Scientist: A lone histidine sits in a loop of our target, a bacterial repeat domain-containing protein from a Deltaproteobacteria bacterium. The binder is an antibody Fv, numbered sequentially along each chain.

Target: MVVSITVIGAGAVRVPALNSTCHGSCSFPVAPGSIIRLDVADDVPTSFAGWSGACAGTGVCDLVVRERVSVAATFAPSPNG

Starting design: VH: QVQLVQSGAEVKKPGSSVKVSCKASGGTFDNFIISWVRQAPGQGLEWMGWIVPVVGKPNYAQKFQGRVIITADESSNTAYMELNSLKSEDTAVYYCAKDIDNQDPDDPSSSYSAFAIWGQGTMVTVSS VL: DIVLTQTPLSLPVSLGDQASISCRSSQSLLLKGYGNFLHWYLQKPGQSPKLLIYKASNRASGVPDRFSGSGSGTDFTLKISRVEAEDLGVYFCSQDYDPFSYTFGAGTKLELK

Backbone model:
């Protein structure tokens, strides 16, 4: 099964299980039933505005992948910025 | 190579609605961000909103919040823009546009930054 | 909203001239590590806009090397080293620094004297 990640704005999504970081759109295959954590990178110049798709809110995104999964992460400049 | 093909020109009366389609061909909707941009005759460009079609949740420019509905149908590779409560100042060419594909996932600056591909435009005329 | 001010609004040229177009932003478009969120488009009469330069200085695929972009922060310039007939039209700068509010400059019309 495929996990698809779209990053909007200047930011990045970490995928700890793969020890990798996604700065723009990326996709990767996983076995059906896999548990995947998505996290935001710490050192970005922007604020994390939230997940959409298979995750919501601004916390950590935990997925159980039984079919194709799509997630977007949005980053926006700080109000002071 | 991806192409964006839009629905044909429309003539509408004030107070009505219009729904413009934008079909992607020559590629998949995966990893797309689709924006809608309009241009009144002889005027500049105005961004209306975007959608990530595989996620299905849009974001709207503040000016159009409450009047515009942007949707996508991933199975048909088609995005839609509906503008309600039309006025004569809504007369414009409406474009859909796709951002730059991520060329290097390790380059923090490489993706979803600029409109690399544009549809041919859809003229919407609002007249009584 | 971030305001982009283009100068000049009209630029009469002869073929073979160098042309220079300015875009000034009401705030910095630079994000450290990510570059400048300023782009340039050409719209020829009766056509859709076409991307020329992204992130201030990167030529889009298929764009001739006579086009160059420069600048950072608030002040940006598009240069054409030798204007050809196919370069005539309206040039727009744009910003997507804020993904909730994309804006465009008013345009610069490049036209024959």
């Amino acid at each position: 099964m495929v996990v698809s990640i779209t990053v909007i704005g200047a930011g990045a999504v970490r995928v700890p299980a793969l020890n990798s970081t996604c700065h723009g759109s990326c996709s990767f295959p996983v076995a059906p039933g896999s548990i995947i954590r998505l996290d935001v990178a710490d050192d970005v110049p922007t604020s994390f505005a939230g997940w959409s798709g298979a995750c919501a809110g601004t916390g950590v995104c935990d997925l159980v992948v039984r079919e194709r999964v799509s997630v977007a992460a949005t980053f926006a400049p700080s109000p002071n910025g | 190579q991806v192409q964006l093909v839009q629905s044909g020109a429309e003539v509408k009366k004030p107070g009505s609605s219009v729904k413009v389609s934008c079909k992607a061909s020559g590629g998949t909707f995966d990893n797309f961000i689709i924006s809608w941009v309009r241009q009144a005759p002889g005027q500049g460009l105005e961004w209306m909103g975007w959608i990530v079609p595989v996620v299905g949740k849009p974001n709207y420019a503040q000016k159009f919040q409450g009047r515009v509905i942007i949707t996508a149908d991933e199975s048909s590779n088609t995005a839609y823009m509906e503008l309600n409560s039309l006025k004569s100042e809504d007369t414009a060419v409406y474009y859909c546009a796709k951002d730059i594909d991520n060329q290097d996932p390790d380059d923090p600056s490489s993706s979803y930054s600029a409109f690399a591909i544009w549809g041919q435009g859809t003229m919407v005329t609002v007249s009584s | 909203d971030i305001v982009l001010t283009q100068t000049p609004l009209s630029l009469p040229v002869s073929l073979g001239d160098q042309a220079s177009i300015s875009c000034r932003s009401s705030q910095s478009l630079l994000l450290k590590g990510y570059g400048n969120f300023l782009h340039w488009y050409l719209q020829k009469p009766g056509q859709s806009p076409k991307l020329l330069i992204y992130k201030a200085s990167n030529r889009a695929s298929g764009v001739p090397d006579r086009f160059s972009g420069s600048g950072s922060g608030t002040d940006f310039t598009l240069k054409i080293s030798r204007v050809e007939a196919e370069d005539l039209g309206v040039y727009f700068c744009s910003q997507d620094y804020d993904p909730f509010s994309y804006t465009f400059g008013a345009g610069t019309k490049l036209e024959l004297k």

Colleague: Every structure and effect on binding here comes from computation, with nothing measured. Each candidate is built on the reference, the best design so far, and compared with it.

Scientist: Light-chain Leu31 rests against target Pro45, and light-chain Asp98 grazes target Pro77. Do L31Y and D98N make a stronger binder, a weaker one, or no change?

Colleague: A predicted stronger binder, and the new reference. Tyr31 spans target Ala10, Pro45 and Thr46, while Asn98 settles against Pro77. A broad ring and a neutral amide plausibly suit these uncharged loops, though their effects can't be separated.

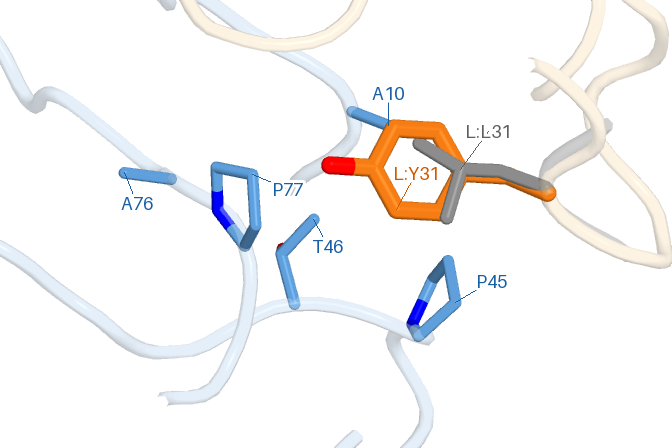
Light-chain L31Y is shown with target Ala10, Pro45 and Thr46, with the old side chain gray, the new one orange and the target blue. Here and below, any dashes link polar atoms that lie close in one sampled model; the text goes by what most predictions agree on, which may be fewer bonds.

Scientist: Heavy-chain Gln103 only brushes target Ser25. Would you expect Q103L to loosen the hold?

Colleague: No, the predicted hold is about the same, so the reference stays. Leucine also just brushes Ser25, probably too peripherally for its hydrophobicity to count.

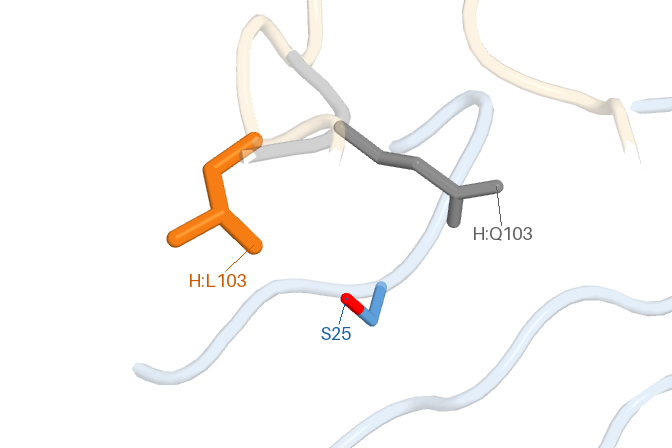
Heavy-chain Q103L is shown near target Ser25, with the old binder laid onto the new pose.

Scientist: Heavy-chain Asp106 skims target Thr21 and His23, and light-chain Phe37 lies against target Ala10. What would you anticipate from D106N with F37H?

Colleague: A predicted improvement, and both carry forward. Asn106 only grazes His23, His37 only grazes Ala10, and some neighboring contacts with His23 fade. Shedding a charge might help, but the contacts don't explain the gain.

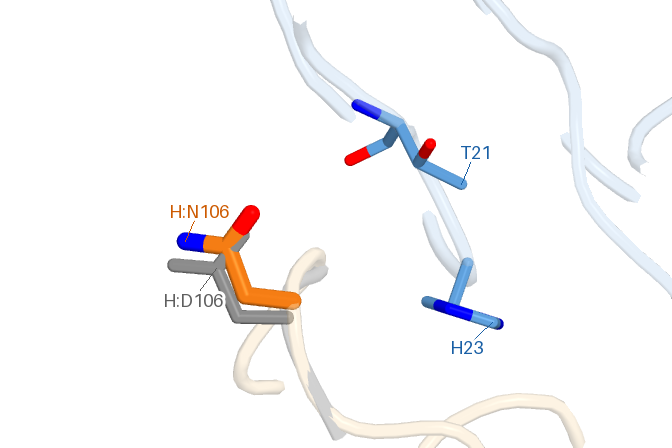
Heavy-chain D106N is shown with target Thr21 and His23.

Scientist: Heavy-chain Asp99 has no lasting target contact, while heavy-chain Pro108 leans on target His23. Is the binder worse after D99E and P108S?

Colleague: Yes, it is predicted to bind worse. Ser108 still meets His23, and Glu99 remains out of contact. Losing proline's rigidity or lengthening the acid could unsettle their loop, CDR-H3.

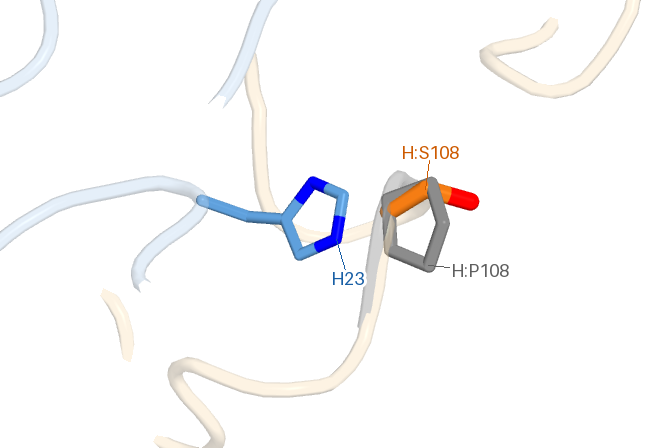
Heavy-chain P108S is shown beside target His23.

Scientist: In the light chain, Tyr97 meets target Pro77, and Phe100 covers target Ala49, Thr74 and Ala76. How does Y97F with F100V compare in affinity?

Colleague: Its predicted affinity falls far short of the reference. Phe97 keeps Pro77, but Val100 manages only a faint touch on Thr74. Valine seems too short to cover these small side chains, although the lost tyrosine hydroxyl could matter too.

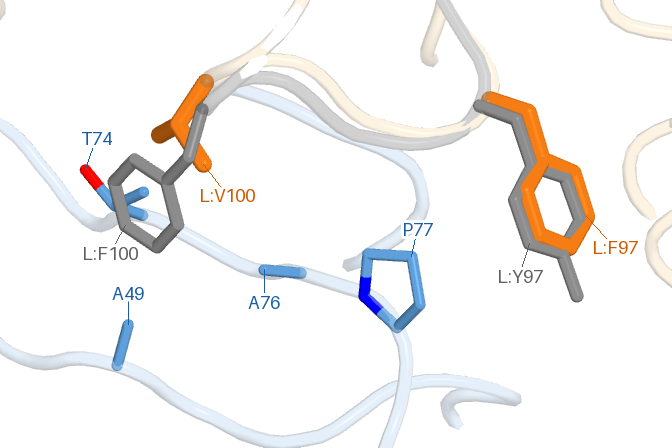
Light-chain F100V and Y97F are shown with target Ala49, Thr74, Ala76 and Pro77.

Scientist: Heavy-chain Val55 nestles against target Ser52, Gly53, Ser70, Val71 and Ala72, and light-chain Tyr97 against target Pro77. Do V55A and Y97R weaken or strengthen binding?

Colleague: They weaken it greatly in the prediction. Arg97 still reaches Pro77, but Ala55 retains only Ser52. Alanine probably underfills the patch, while arginine brings charge to a nonpolar contact.

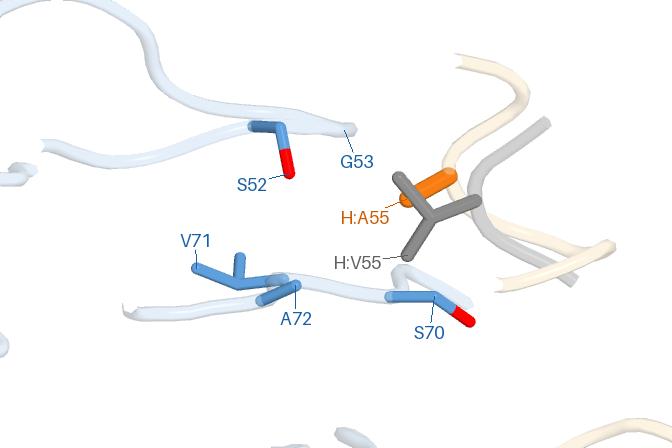
Heavy-chain V55A is shown with target Ser52, Gly53, Ser70, Val71 and Ala72.

Scientist: Heavy-chain Ile100 makes no consistent target contact. Light-chain Tyr34 touches target Ala10, Gly11 and Pro45 and hydrogen-bonds to His23. With I100L and Y34W, is it stronger, weaker or unchanged?

Colleague: Weaker, by prediction. Leu100 stays out of contact. Trp34 spreads further, onto target Val44, but meets His23 without the hydrogen bond. Extra surface may not make up for tyrosine's well-placed hydroxyl.

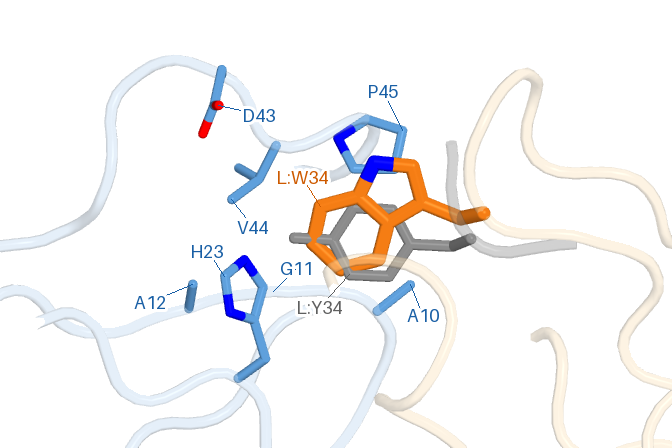
Light-chain Y34W is shown with target Ala10, Gly11, His23, Val44 and Pro45.

Scientist: Heavy-chain Asp30 forms a salt bridge with target Arg68, and heavy-chain Asn106 grazes target His23. Would D30L and N106L loosen the hold?

Colleague: Yes, the modelled hold loosens. Leu30 lies against target Ser4 and Arg68, and Leu106 remains marginal. Heavy-chain Glu74 picks up a bridge to Arg68, but heavy-chain Asn31 loses its hydrogen bond to Ser4. Leucine seems poorly matched to these polar surroundings.

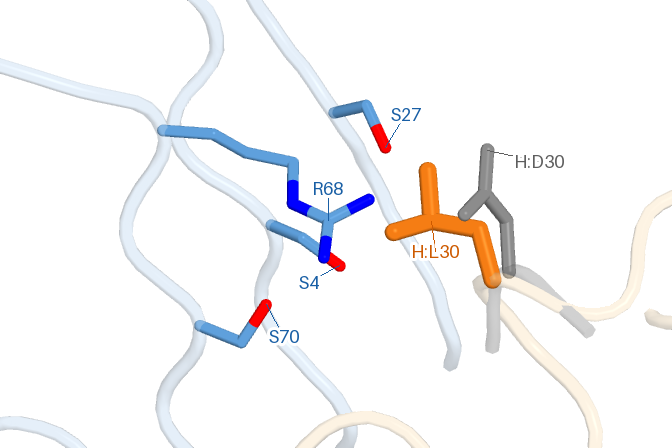
Heavy-chain D30L is shown with target Ser4, Ser27, Arg68 and Ser70.

Scientist: Heavy-chain Pro105 can form a backbone-to-backbone hydrogen bond with target His23, and light-chain Pro99 contacts target Ile8 and Ala76. What do you anticipate from P105I with P99L?

Colleague: A steep predicted decline. No reliable binding arrangement emerges, so there are no new contacts to read. Either proline may be holding its loop in shape.

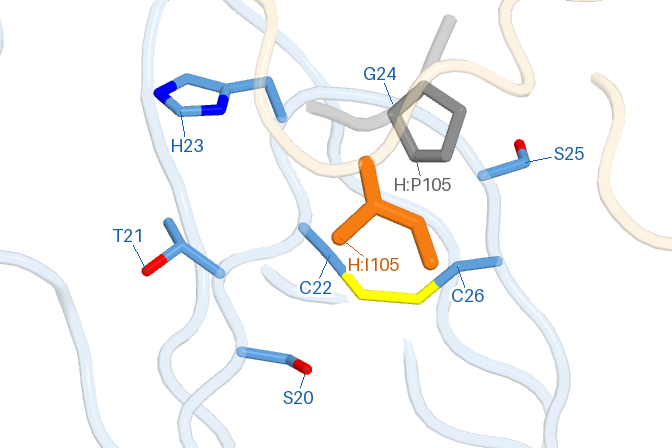
Heavy-chain P105I is shown with the target stretch from Ser20 to Cys26.

Scientist: Back to light-chain Tyr34, with its loop contacts and its bond to target His23. Light-chain Tyr102 just reaches target Ile8. Is the binder worse after Y34M and Y102F?

Colleague: Yes, far worse in the prediction. Met34 touches target Ala10, Val44 and Pro45 but gives up Gly11 and His23, and Phe102 drifts out of contact. Like tryptophan, methionine loses the His23 bond, again suggesting that the hydroxyl matters, though neither swap comes alone.

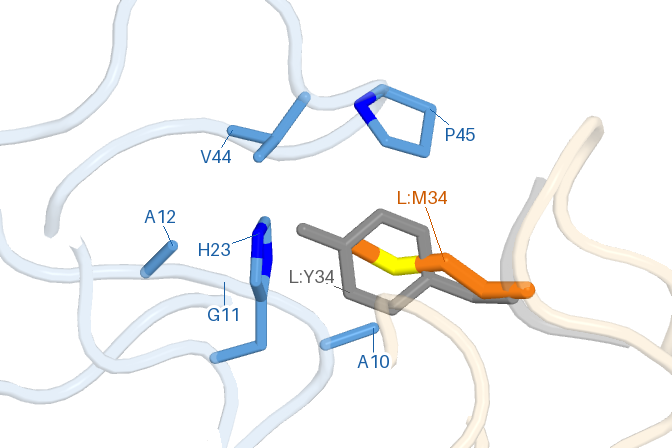
Light-chain Y34M is shown with target Ala10, Gly11, His23, Val44 and Pro45.

Scientist: Heavy-chain Asn31 hydrogen-bonds to target Ser4 and touches Ser25, while heavy-chain Val55 fills the patch around target Ser52 and Val71. How does N31L with V55N compare?

Colleague: It falls well short of the reference in predicted affinity. Leu31 touches Ser4 without bonding. Asn55 hydrogen-bonds to Ser52 but abandons target Ser70 through Ala72. The polar and nonpolar side chains each seem misplaced.

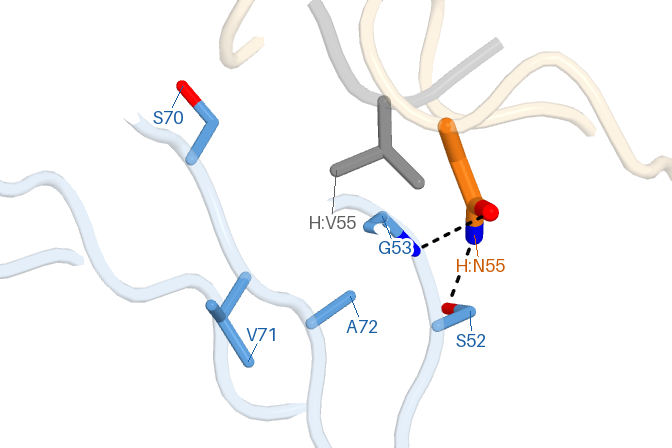
Heavy-chain V55N is shown with target Ser52, Gly53, Ser70, Val71 and Ala72.

Scientist: Heavy-chain Ile33 presses against target Thr6. Does I33A weaken or strengthen binding?

Colleague: It strengthens predicted binding and becomes the reference. Ala33 merely grazes target Ile8, and heavy-chain Asp30 loses its bridge to target Arg68. But heavy-chain Asn31 gains hydrogen bonds to the backbone of target Ile5 and, through its own backbone, to Thr6 and Ser25. Removing bulk probably lets CDR-H1 settle closer to those strands.

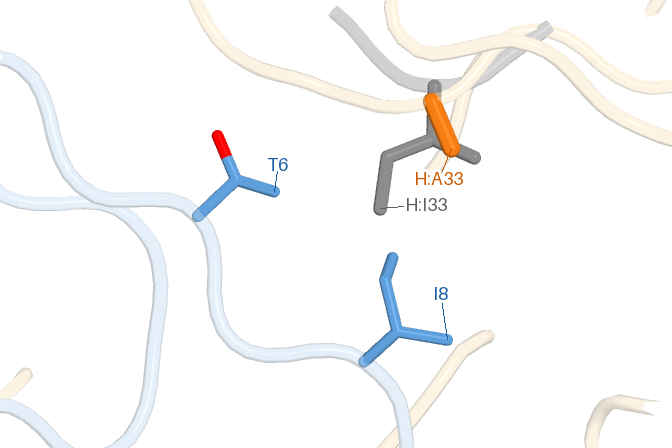
Heavy-chain I33A is shown with target Thr6 and Ile8.

Scientist: Heavy-chain Val55 now contacts target Ser52 and Ser70 through Ala72, and light-chain Tyr31 covers target Ala10, Pro45 and Thr46. Are V55Y and Y31R together stronger, weaker or no different?

Colleague: Much weaker, by prediction, with no trustworthy placement on the target. Tyrosine may overcrowd valine's spot, or arginine may poorly replace the ring on those uncharged loops.

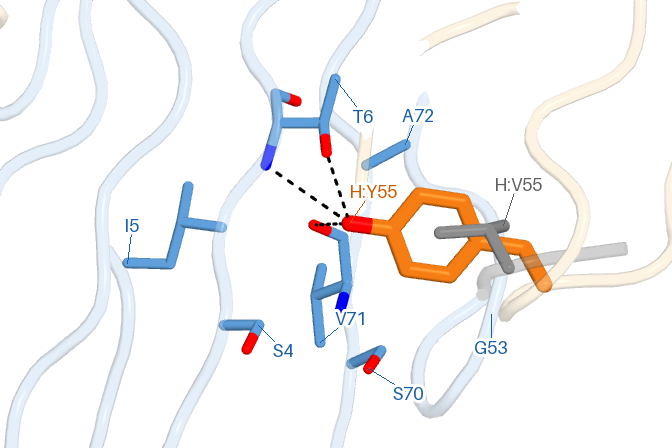
Heavy-chain V55Y is shown with target residues including Gly53, Ser70, Val71 and Ala72.

Scientist: Heavy-chain Val52 sits against target Thr6. Would you expect V52G to loosen the hold?

Colleague: Yes, the predicted hold loosens drastically, and the complex has no dependable geometry. This swap comes alone, so the loss is its own. Glycine probably leaves a gap over Thr6 and makes CDR-H2 floppier.

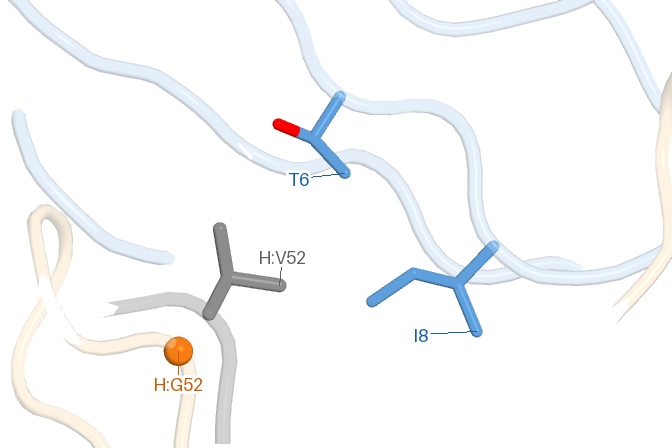
Heavy-chain V52G is shown with target Thr6 and Ile8.

Scientist: Heavy-chain Ser111 touches target Ala10 and hydrogen-bonds to the backbone of Gly11 and His23. What would you anticipate from S111Q?

Colleague: A predicted decline. Gln111 bonds to the backbone of target Val7 and Gly9 instead, and heavy-chain Asn31 loses its hold on target Ser25. The longer side chain likely nudges the neighboring contacts apart.

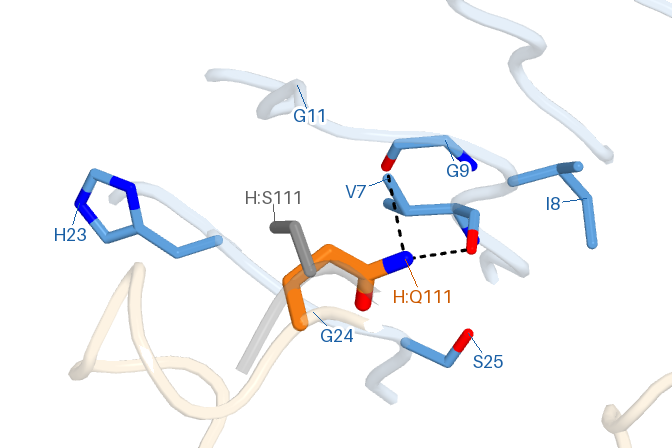
Heavy-chain S111Q is shown with target Val7, Gly9, Gly11, His23 and Ser25.

Scientist: Which design is best overall?

Colleague: The one carrying heavy-chain I33A and D106N with light-chain L31Y, F37H and D98N. It is predicted to bind far better than the start, with a confidently modelled interface.

Final design: VH: QVQLVQSGAEVKKPGSSVKVSCKASGGTFDNFAISWVRQAPGQGLEWMGWIVPVVGKPNYAQKFQGRVIITADESSNTAYMELNSLKSEDTAVYYCAKDIDNQDPNDPSSSYSAFAIWGQGTMVTVSS VL: DIVLTQTPLSLPVSLGDQASISCRSSQSLLYKGYGNHLHWYLQKPGQSPKLLIYKASNRASGVPDRFSGSGSGTDFTLKISRVEAEDLGVYFCSQDYNPFSYTFGAGTKLELK

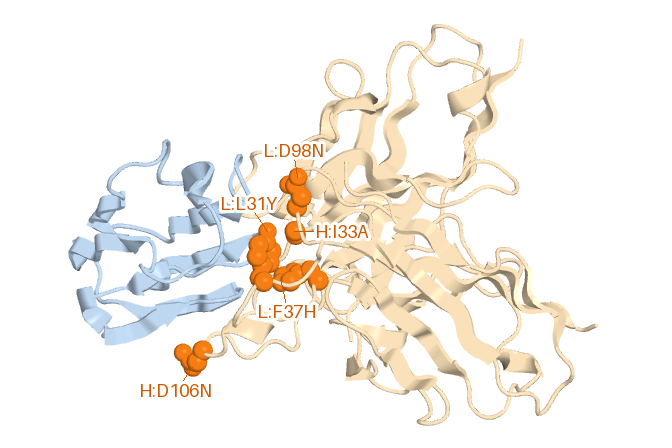
The whole final complex is shown with the target pale blue, the binder pale orange and the side chains that differ from the start as orange spheres.

Scientist: So what does this target want?

Colleague: The predictions favor compact side chains against its strands. In the heavy chain, that means alanine at 33, Asn31 bonding around target Ser4 to Thr6, Val52 over Thr6, and Val55 against target Ser70 through Ala72. Around target His23, they favor well-placed hydroxyls from heavy-chain Ser111 and light-chain Tyr34. Broad rings suit the other patches, with light-chain Tyr31 over target Pro45 and light-chain Phe100 over target Ala49, Thr74 and Ala76.

They disfavor stripping the side chain from heavy-chain Val52 or lengthening Ser111. On the less certain evidence of paired swaps, they also disfavor replacing the interface prolines, resizing heavy-chain Val55, putting arginine in place of the light-chain tyrosines, and trading hydrogen-bonding side chains for greasy ones.